Fitting a nanobody to a bacterial glutaredoxin

A phenylalanine sits between the two cysteines of this target's Cys-Gly-Phe-Cys motif, offering a binder a broad, nonpolar ring to lean on. The target is a glutaredoxin from Gammaproteobacteria, possibly one domain of a longer protein, and the binder was a nanobody of 121 residues. Every structure and binding effect described here came from computation, and none should be taken as an experimental result.

The target sequence: MTPDHKMILYTRNWCGFCTLVTRTAATLGATIEERNIWQNRKWRQELIDGRGCATVPVLRRNCADGSSDWMPESGDIVRYLSEHYGKAGPPD

The starting nanobody: QVQLVESGGGLVQAGGSLRLSCAASGFTFSLSVDWWYRQAPGKEREWVAAILSRGGTTWYADSVKGRFTISRDNAKNTVYLQMNSLKPEDTAVYYCNVVAVDYDDEAYEYWGQGTQVTVSA

Predicted complex (target, then binder):
Amino acid sequence: MTPDHKMILYTRNWCGFCTLVTRTAATLGATIEERNIWQNRKWRQELIDGRGCATVPVLRRNCADGSSDWMPESGDIVRYLSEHYGKAGPPD
Amino acid sequence: QVQLVESGGGLVQAGGSLRLSCAASGFTFSLSVDWWYRQAPGKEREWVAAILSRGGTTWYADSVKGRFTISRDNAKNTVYLQMNSLKPEDTAVYYCNVVAVDYDDEAYEYWGQGTQVTVSA
Repeated sequence: MTPDHKMILYTRNWCGFCTLVTRTAATLGATIEERNIWQNRKWRQELIDGRGCATVPVLRRNCADGSSDWMPESGDIVRYLSEHYGKAGPPD
Repeated sequence: QVQLVESGGGLVQAGGSLRLSCAASGFTFSLSVDWWYRQAPGKEREWVAAILSRGGTTWYADSVKGRFTISRDNAKNTVYLQMNSLKPEDTAVYYCNVVAVDYDDEAYEYWGQGTQVTVSA
């Protein structure tokens, strides 16, 4: 399945809000690339360059025109994912 | 063992109201997103309402905005769905779902067994 745009989630270790977002995305069937900023200094710099700070979680959406959209705040991210990826695998 | 138990479903006439409950037992979570989903015969399962356990942020599918209200009692580990102004198209099996993180930062997902809501014309 080819998504309409690429989604990247910036995270760190020991981040409950980050874990909530990644697990929620999996439940919704949303494909997200996780970039743990504690594992890779390049990813931390990407986040700072895009947002001006290293606060996580942040959802980055890469648009077809080459631009990027940066969405902070776990609640806003979860709301976005639910509104655009509202189907999940059945319990049965 | 964690269990989610839905209750409050039933048969109601159009325009009526029902309140669904989803009680979680087994342990408490530090952070969760609680969902109500529904599935009508022959249709895909769709979410209808969600609530974030911390901060109380809620959001709704367009088809139910203004009619349904989700709430959570954190002390009882219970999520509610107040359904007002019910329509025949709201007829479905309603499921609760919890995506949660415990105090050790472990993530869990649980589903209830579903409760039938039938709205007659």

Residues are numbered sequentially along each chain, without an antibody numbering scheme. In the starting model, the nanobody's CDR1 loop placed Leu31 against that phenylalanine, the target's Phe17, and against nearby Leu20. CDR3 lay along the same target helix, from Thr19 to Thr27, while the binder's Trp47 and Trp59 met a second helix around Ser82. A script chose the edits, and each mutant was compared with the baseline, the best design up to that point, beginning with this one.

The first mutant had threonine in place of Val101 and glycine in place of Tyr108, both in CDR3. The predicted effect on binding was detrimental. Val101 had rested against the target's Thr19 and Leu20, while Tyr108 only grazed Arg23. The mutant could not be placed on the target with confidence, so its contacts are unknown. Threonine trades one of valine's methyl groups for a hydroxyl, which may suit a leucine neighbor poorly, and glycine may have loosened the loop.

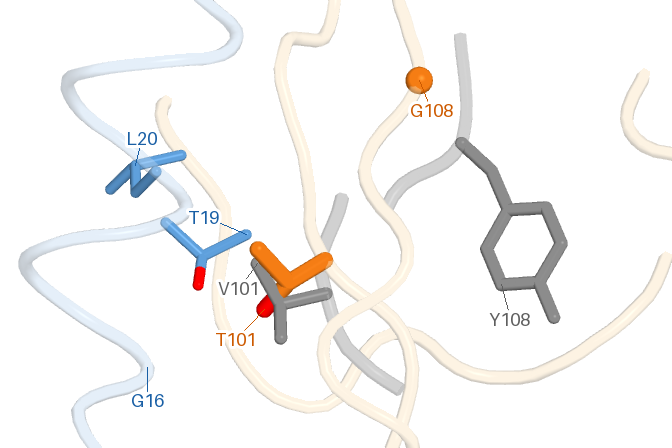
Threonine in place of Val101 and glycine in place of Tyr108, with old side chains in gray, new ones in orange and the target's Gly16, Thr19 and Leu20 in blue. Throughout, dashed lines are the polar contacts of just the one model drawn; the discussion ignores those that don't recur across predictions.

Next came isoleucine in place of Trp35 in CDR1, with alanine in place of Val101. This pair weakened the predicted affinity. Trp35 had spanned both target helices, touching Thr24, Leu28 and Ser82. No dependable model of the complex emerged, but both edits shrank side chains that had been pressed against the target, and probably left gaps.

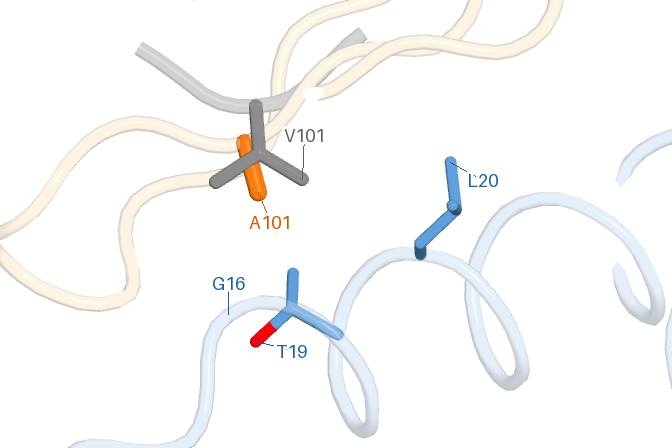
Alanine in place of Val101, near the target's Gly16, Thr19 and Leu20.

With isoleucine in place of Ser32 in CDR1 and glutamate in place of Tyr108, the binder was expected to hold the target less well. Ser32 had only brushed the target's Leu20, just as Tyr108 had brushed Arg23. Such faint contacts do not explain the loss, and the mutant's position was uncertain. One or both residues may have mattered more for the shape of their loops.

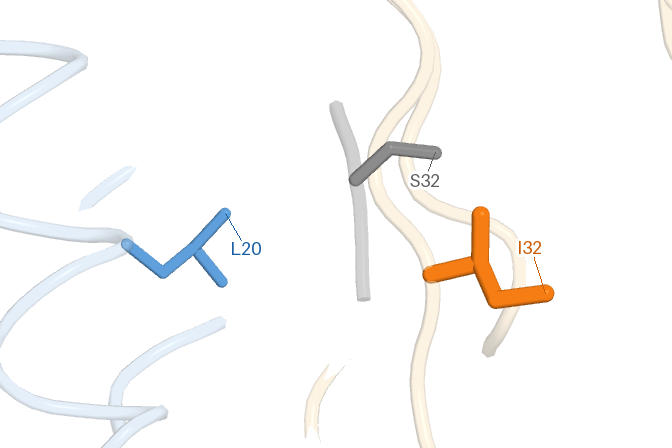
Isoleucine in place of Ser32, near the target's Leu20.

The mutant with lysine in place of Leu31 and arginine in place of Glu109 in CDR3 lost affinity in the prediction. Leu31 had covered the target's Phe17 and Leu20, and Glu109 had hydrogen-bonded to Thr27. There was no reliable binding geometry to inspect. Lysine would bring a charge to a greasy patch, and arginine would put a positive charge near the target's Arg23, so either could have hurt.

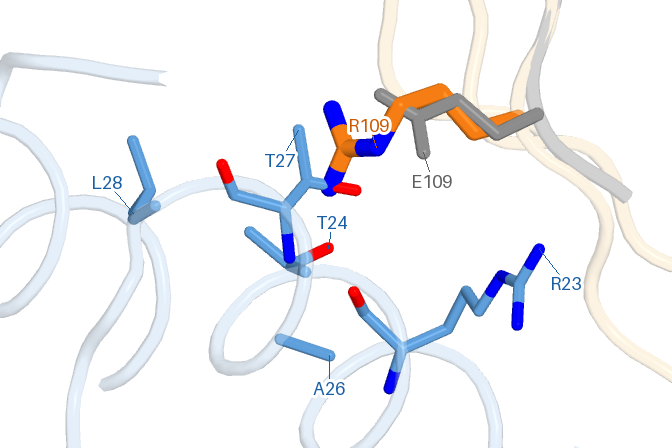
Arginine in place of Glu109, overlaid on the earlier design's pose, with the target's Arg23, Thr24 and Thr27.

Then came histidine in place of Val101 and tyrosine in place of Glu109, and here the binder was predicted to bind worse. Again it found no convincing position. A polar ring may have fitted badly where valine met the target's Thr19 and Leu20, and tyrosine removed the carboxylate that had bonded to Thr27.

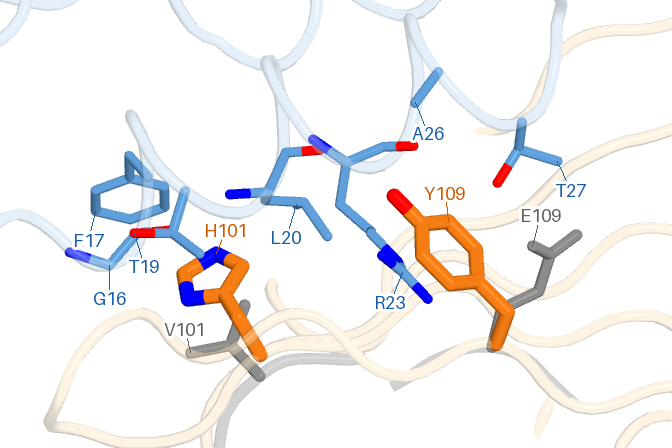
Histidine in place of Val101 and tyrosine in place of Glu109, overlaid on the earlier design's pose, with the target's Thr19, Leu20, Arg23 and Thr27.

In the mutant with phenylalanine in place of both Leu31 and Tyr108, predicted recognition of the target was far better. Phe31 touched the target's Phe17 and Leu20, as leucine had, but with a wider, flatter surface. Phe108 made no lasting contact. Elsewhere in CDR3, Val101 now reached Phe17, and Asp105 gained a salt bridge to the target's Arg12 and a backbone-to-backbone hydrogen bond with Gly16. A snugger fit at Phe17 may have helped the loop settle, though the two edits cannot be credited separately. Both were kept in the new baseline.

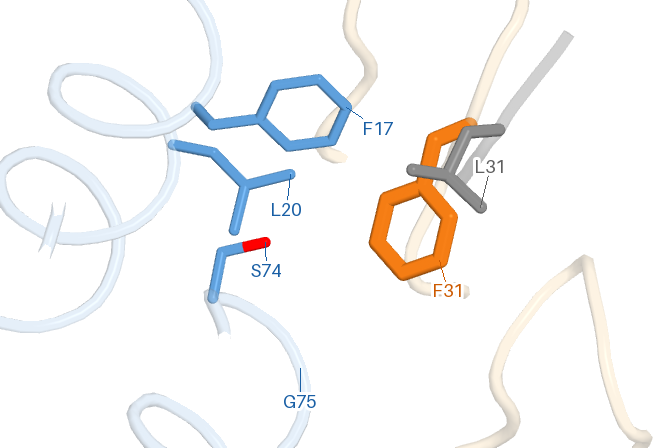
Phenylalanine in place of Leu31, with the old binder overlaid on the new pose, beside the target's Phe17 and Leu20.

The following mutant had isoleucine in place of Val33 in CDR1 and leucine in place of Val101. The computed effect on binding was strongly detrimental. Both valines had touched the target's Leu20, and Val101 also lay against Gly16 and Phe17. Each edit added just one carbon and stayed hydrophobic, yet the complex could no longer be modelled with confidence. That suggests little spare room at one or both positions.

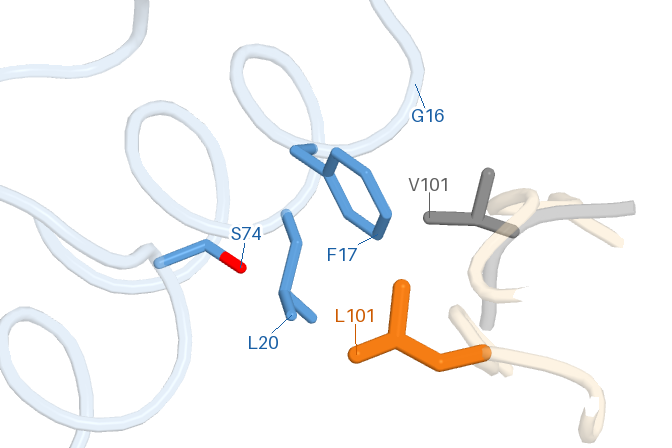
Leucine in place of Val101, near the target's Gly16, Phe17 and Leu20.

Aspartate in place of Ala107 and alanine in place of Glu109, both in CDR3, greatly weakened the predicted affinity. In this baseline, Ala107 sat against the target's Gly16 and Thr19, and Glu109 formed a salt bridge with Arg23. The mutant had no trustworthy pose. It had given up the acid in that bridge, and its new one probably landed too close to the helix to stay well hydrated.

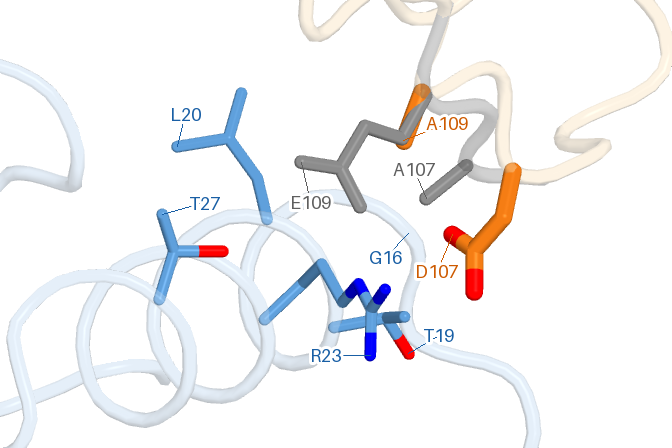
Aspartate in place of Ala107 and alanine in place of Glu109, overlaid on the earlier design's pose, with the target's Gly16, Thr19 and Arg23.

With glycine in place of Phe31 and isoleucine in place of Leu52 in CDR2, the binder was expected to bind far worse. Leu52 had only skimmed the target's Gly75, whereas Phe31 had covered Phe17 and Leu20. Losing that whole side chain seems the likelier cause, although the mutant's placement was too uncertain to check.

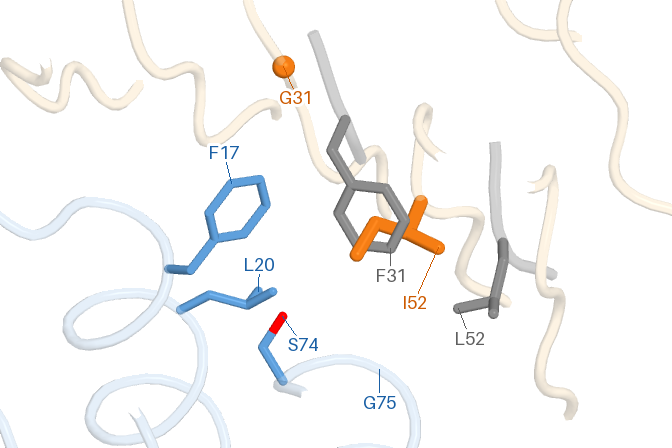
Glycine in place of Phe31 and isoleucine in place of Leu52, near the target's Phe17, Leu20 and Gly75.

The mutant with serine in place of Leu52 and isoleucine in place of Ala107 lost a great deal of predicted affinity. It too lacked a credible pose. Alanine had fitted against the target's Gly16 and Thr19, where a branched side chain could push CDR3 away. Together with the aspartate mutant, this suggests a tight space, though serine also removed nonpolar surface near Gly75.

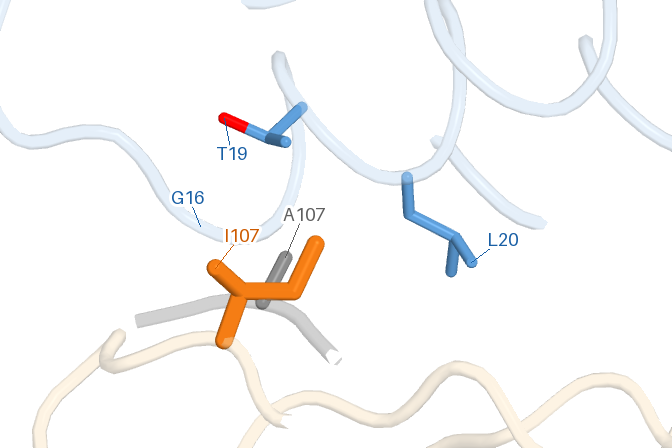
Isoleucine in place of Ala107, near the target's Gly16, Thr19 and Leu20.

Another mutant put leucine back in place of Phe31, with asparagine in place of Arg54 in CDR2. This one was predicted to bind much worse. Leu31 still touched the target's Phe17 and Leu20, and Asn54 grazed Phe17 where arginine had made no regular contact. Other contacts were reshuffled. The binder's Val99 moved from Leu20 to Thr27, and its Tyr37 lost Thr27. Trp47 lost Leu28 but gained a backbone hydrogen bond to Gly86, and Val101 picked up Thr19. Since Phe108 was still present, the result points toward the ring at position 31, although Asn54 may share the blame.

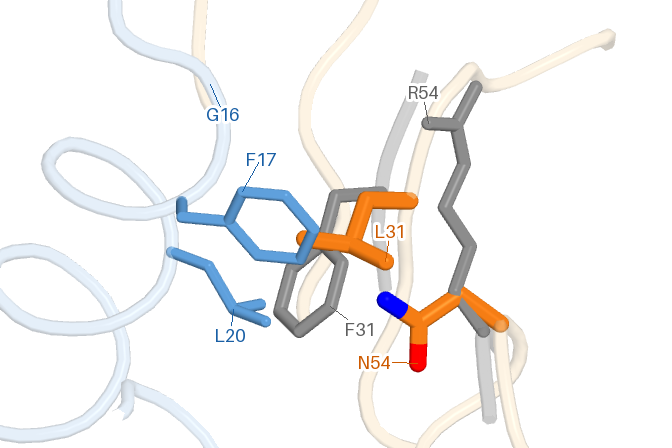
Leucine in place of Phe31 and asparagine in place of Arg54, with the old binder overlaid on the new pose, beside the target's Gly16, Phe17 and Leu20.

In the mutant with isoleucine in place of Ser30 in CDR1 and tryptophan in place of Thr58 in CDR2, predicted recognition was better. Serine had made no persistent contact, but Ile30 leaned on the target's Phe17, adding nonpolar cover beside Phe31. Trp58 only grazed Arg79, as threonine had, and the binder's Leu52 settled against Gly75. Ile30 offers the more obvious explanation, but it was not tested alone. Both edits passed into the new baseline.

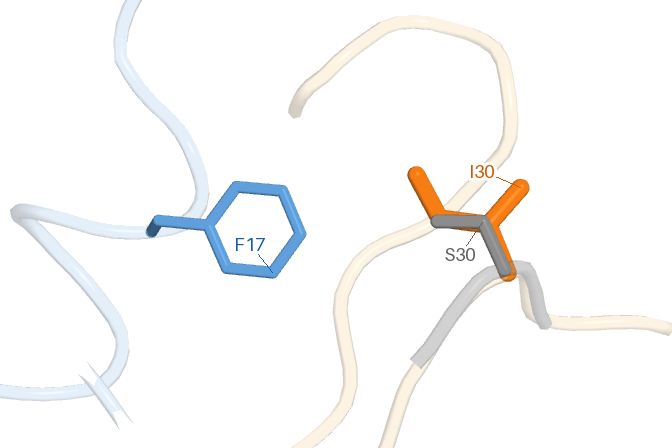
Isoleucine in place of Ser30, beside the target's Phe17.

Next were leucine in place of Val33 and glycine in place of Arg54. Their predicted effect on binding was strongly detrimental. Valine had touched the target's Leu20, but leucine met Val78 instead, and glycine lost arginine's faint contact with Phe17. The whole binder shifted. Its Trp59 gained packing against Ser82, but Trp35 lost Val78, Trp47 lost its hydrogen bond to the Ser82 backbone, and Glu109 lost the one it made to Thr27 in this baseline. As with isoleucine earlier, a larger residue at position 33 may have pried the surfaces apart.

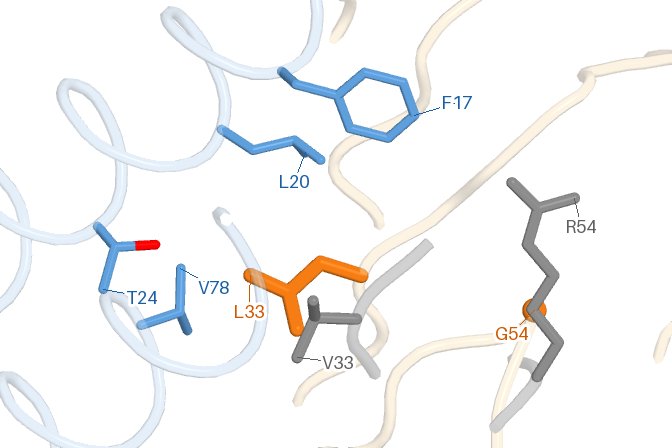
Leucine in place of Val33 and glycine in place of Arg54, with the target's Phe17, Leu20 and Val78.

Asparagine in place of Asp105 and arginine in place of Glu106, both in CDR3, left the predicted affinity about where it was. Asn105 gave up the salt bridge to the target's Arg12, but kept the contact with Cys15 and the hydrogen bonds to Gly16, and added one to the backbone of Trp14. Position 106 barely reached the target either way. The salt bridge therefore looked replaceable, perhaps because the backbone bonds held the loop. The baseline stayed as it was.

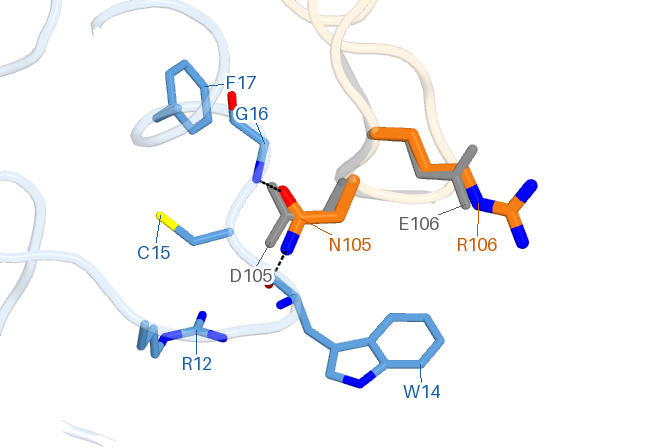
Asparagine in place of Asp105 and arginine in place of Glu106, with the target's Arg12, Trp14, Cys15 and Gly16.

With isoleucine in place of Phe31 and serine in place of Trp58, the binder was expected to hold the target far less well. Ile31 still met the target's Phe17 and Leu20. Ser58 lost a marginal touch on Arg79, and the binder's Trp111 came away from Thr27. Those changes hardly account for so large a drop, but the result echoed the leucine mutant: an aliphatic side chain may reach the same neighbors without filling the space as a ring does.

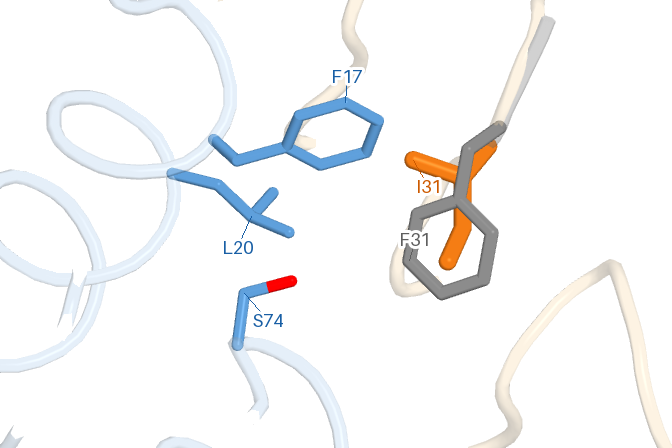
Isoleucine in place of Phe31, near the target's Phe17, Leu20 and Ser74.

The mutant with glutamine in place of Trp59 in CDR2 and leucine in place of Val101 lost much of its predicted affinity. Trp59 had lain across the target's Val78 and Arg79 and hydrogen-bonded to Ser82. Glutamine can form hydrogen bonds but lacks that broad face. No reliable complex emerged, and because Leu101 had appeared in another poor mutant, the loss cannot be pinned on position 59.

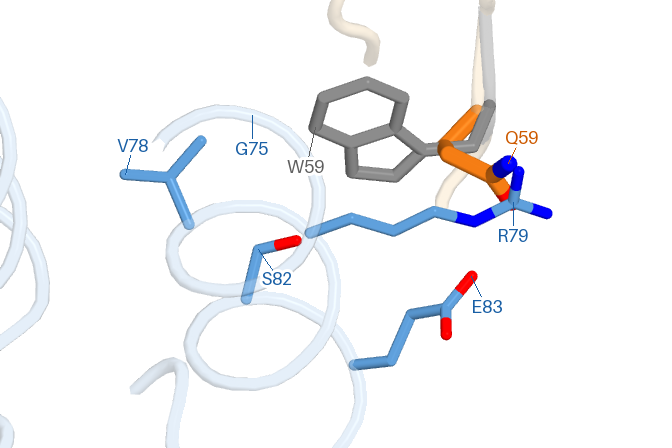
Glutamine in place of Trp59, overlaid on the earlier design's pose, with the target's Val78, Arg79 and Ser82.

The best design overall carried Ile30, Phe31, Trp58 and Phe108. It was predicted to bind far better than the starting nanobody, with moderate confidence in the modelled interface.

Its sequence: QVQLVESGGGLVQAGGSLRLSCAASGFTFIFSVDWWYRQAPGKEREWVAAILSRGGTWWYADSVKGRFTISRDNAKNTVYLQMNSLKPEDTAVYYCNVVAVDYDDEAFEYWGQGTQVTVSA

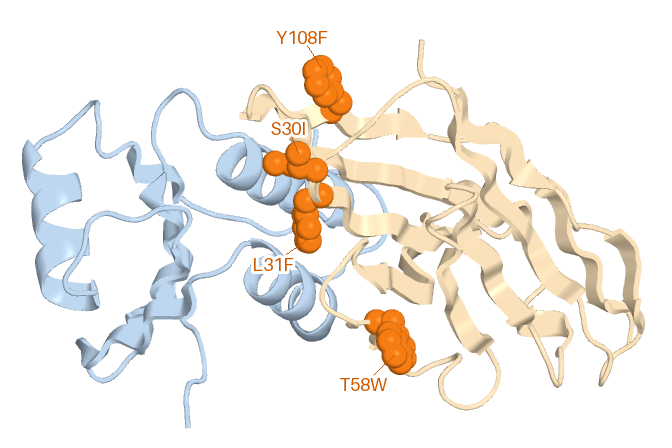
The final complex, with the target in pale blue, the binder in pale orange and the side chains that differ from the start as orange spheres.

Because edits came in pairs, the preferences at single positions remain inferences. Above all, the predictions favored nonpolar cover over the target's Phe17 and Leu20, with phenylalanine at binder position 31, isoleucine at 30 and compact valines at 33 and 101. They favored a small alanine at 107 against Gly16 and Thr19, aspartate or asparagine at 105 to bond with the backbone around Gly16, and glutamate at 109 within reach of Arg23 and Thr27. The binder's tryptophans at 35, 47 and 59 carried the contact with the helix around Ser82, though Trp47 was never varied.

The predictions disfavored mutants that gave up the ring at 31, enlarged 33 or 107, replaced Val101 or Glu109, or shrank Trp35 or Trp59. Even positions that barely touched the target called for care, since mutants that removed the ring at 108 or the arginine at 54 also fared worse.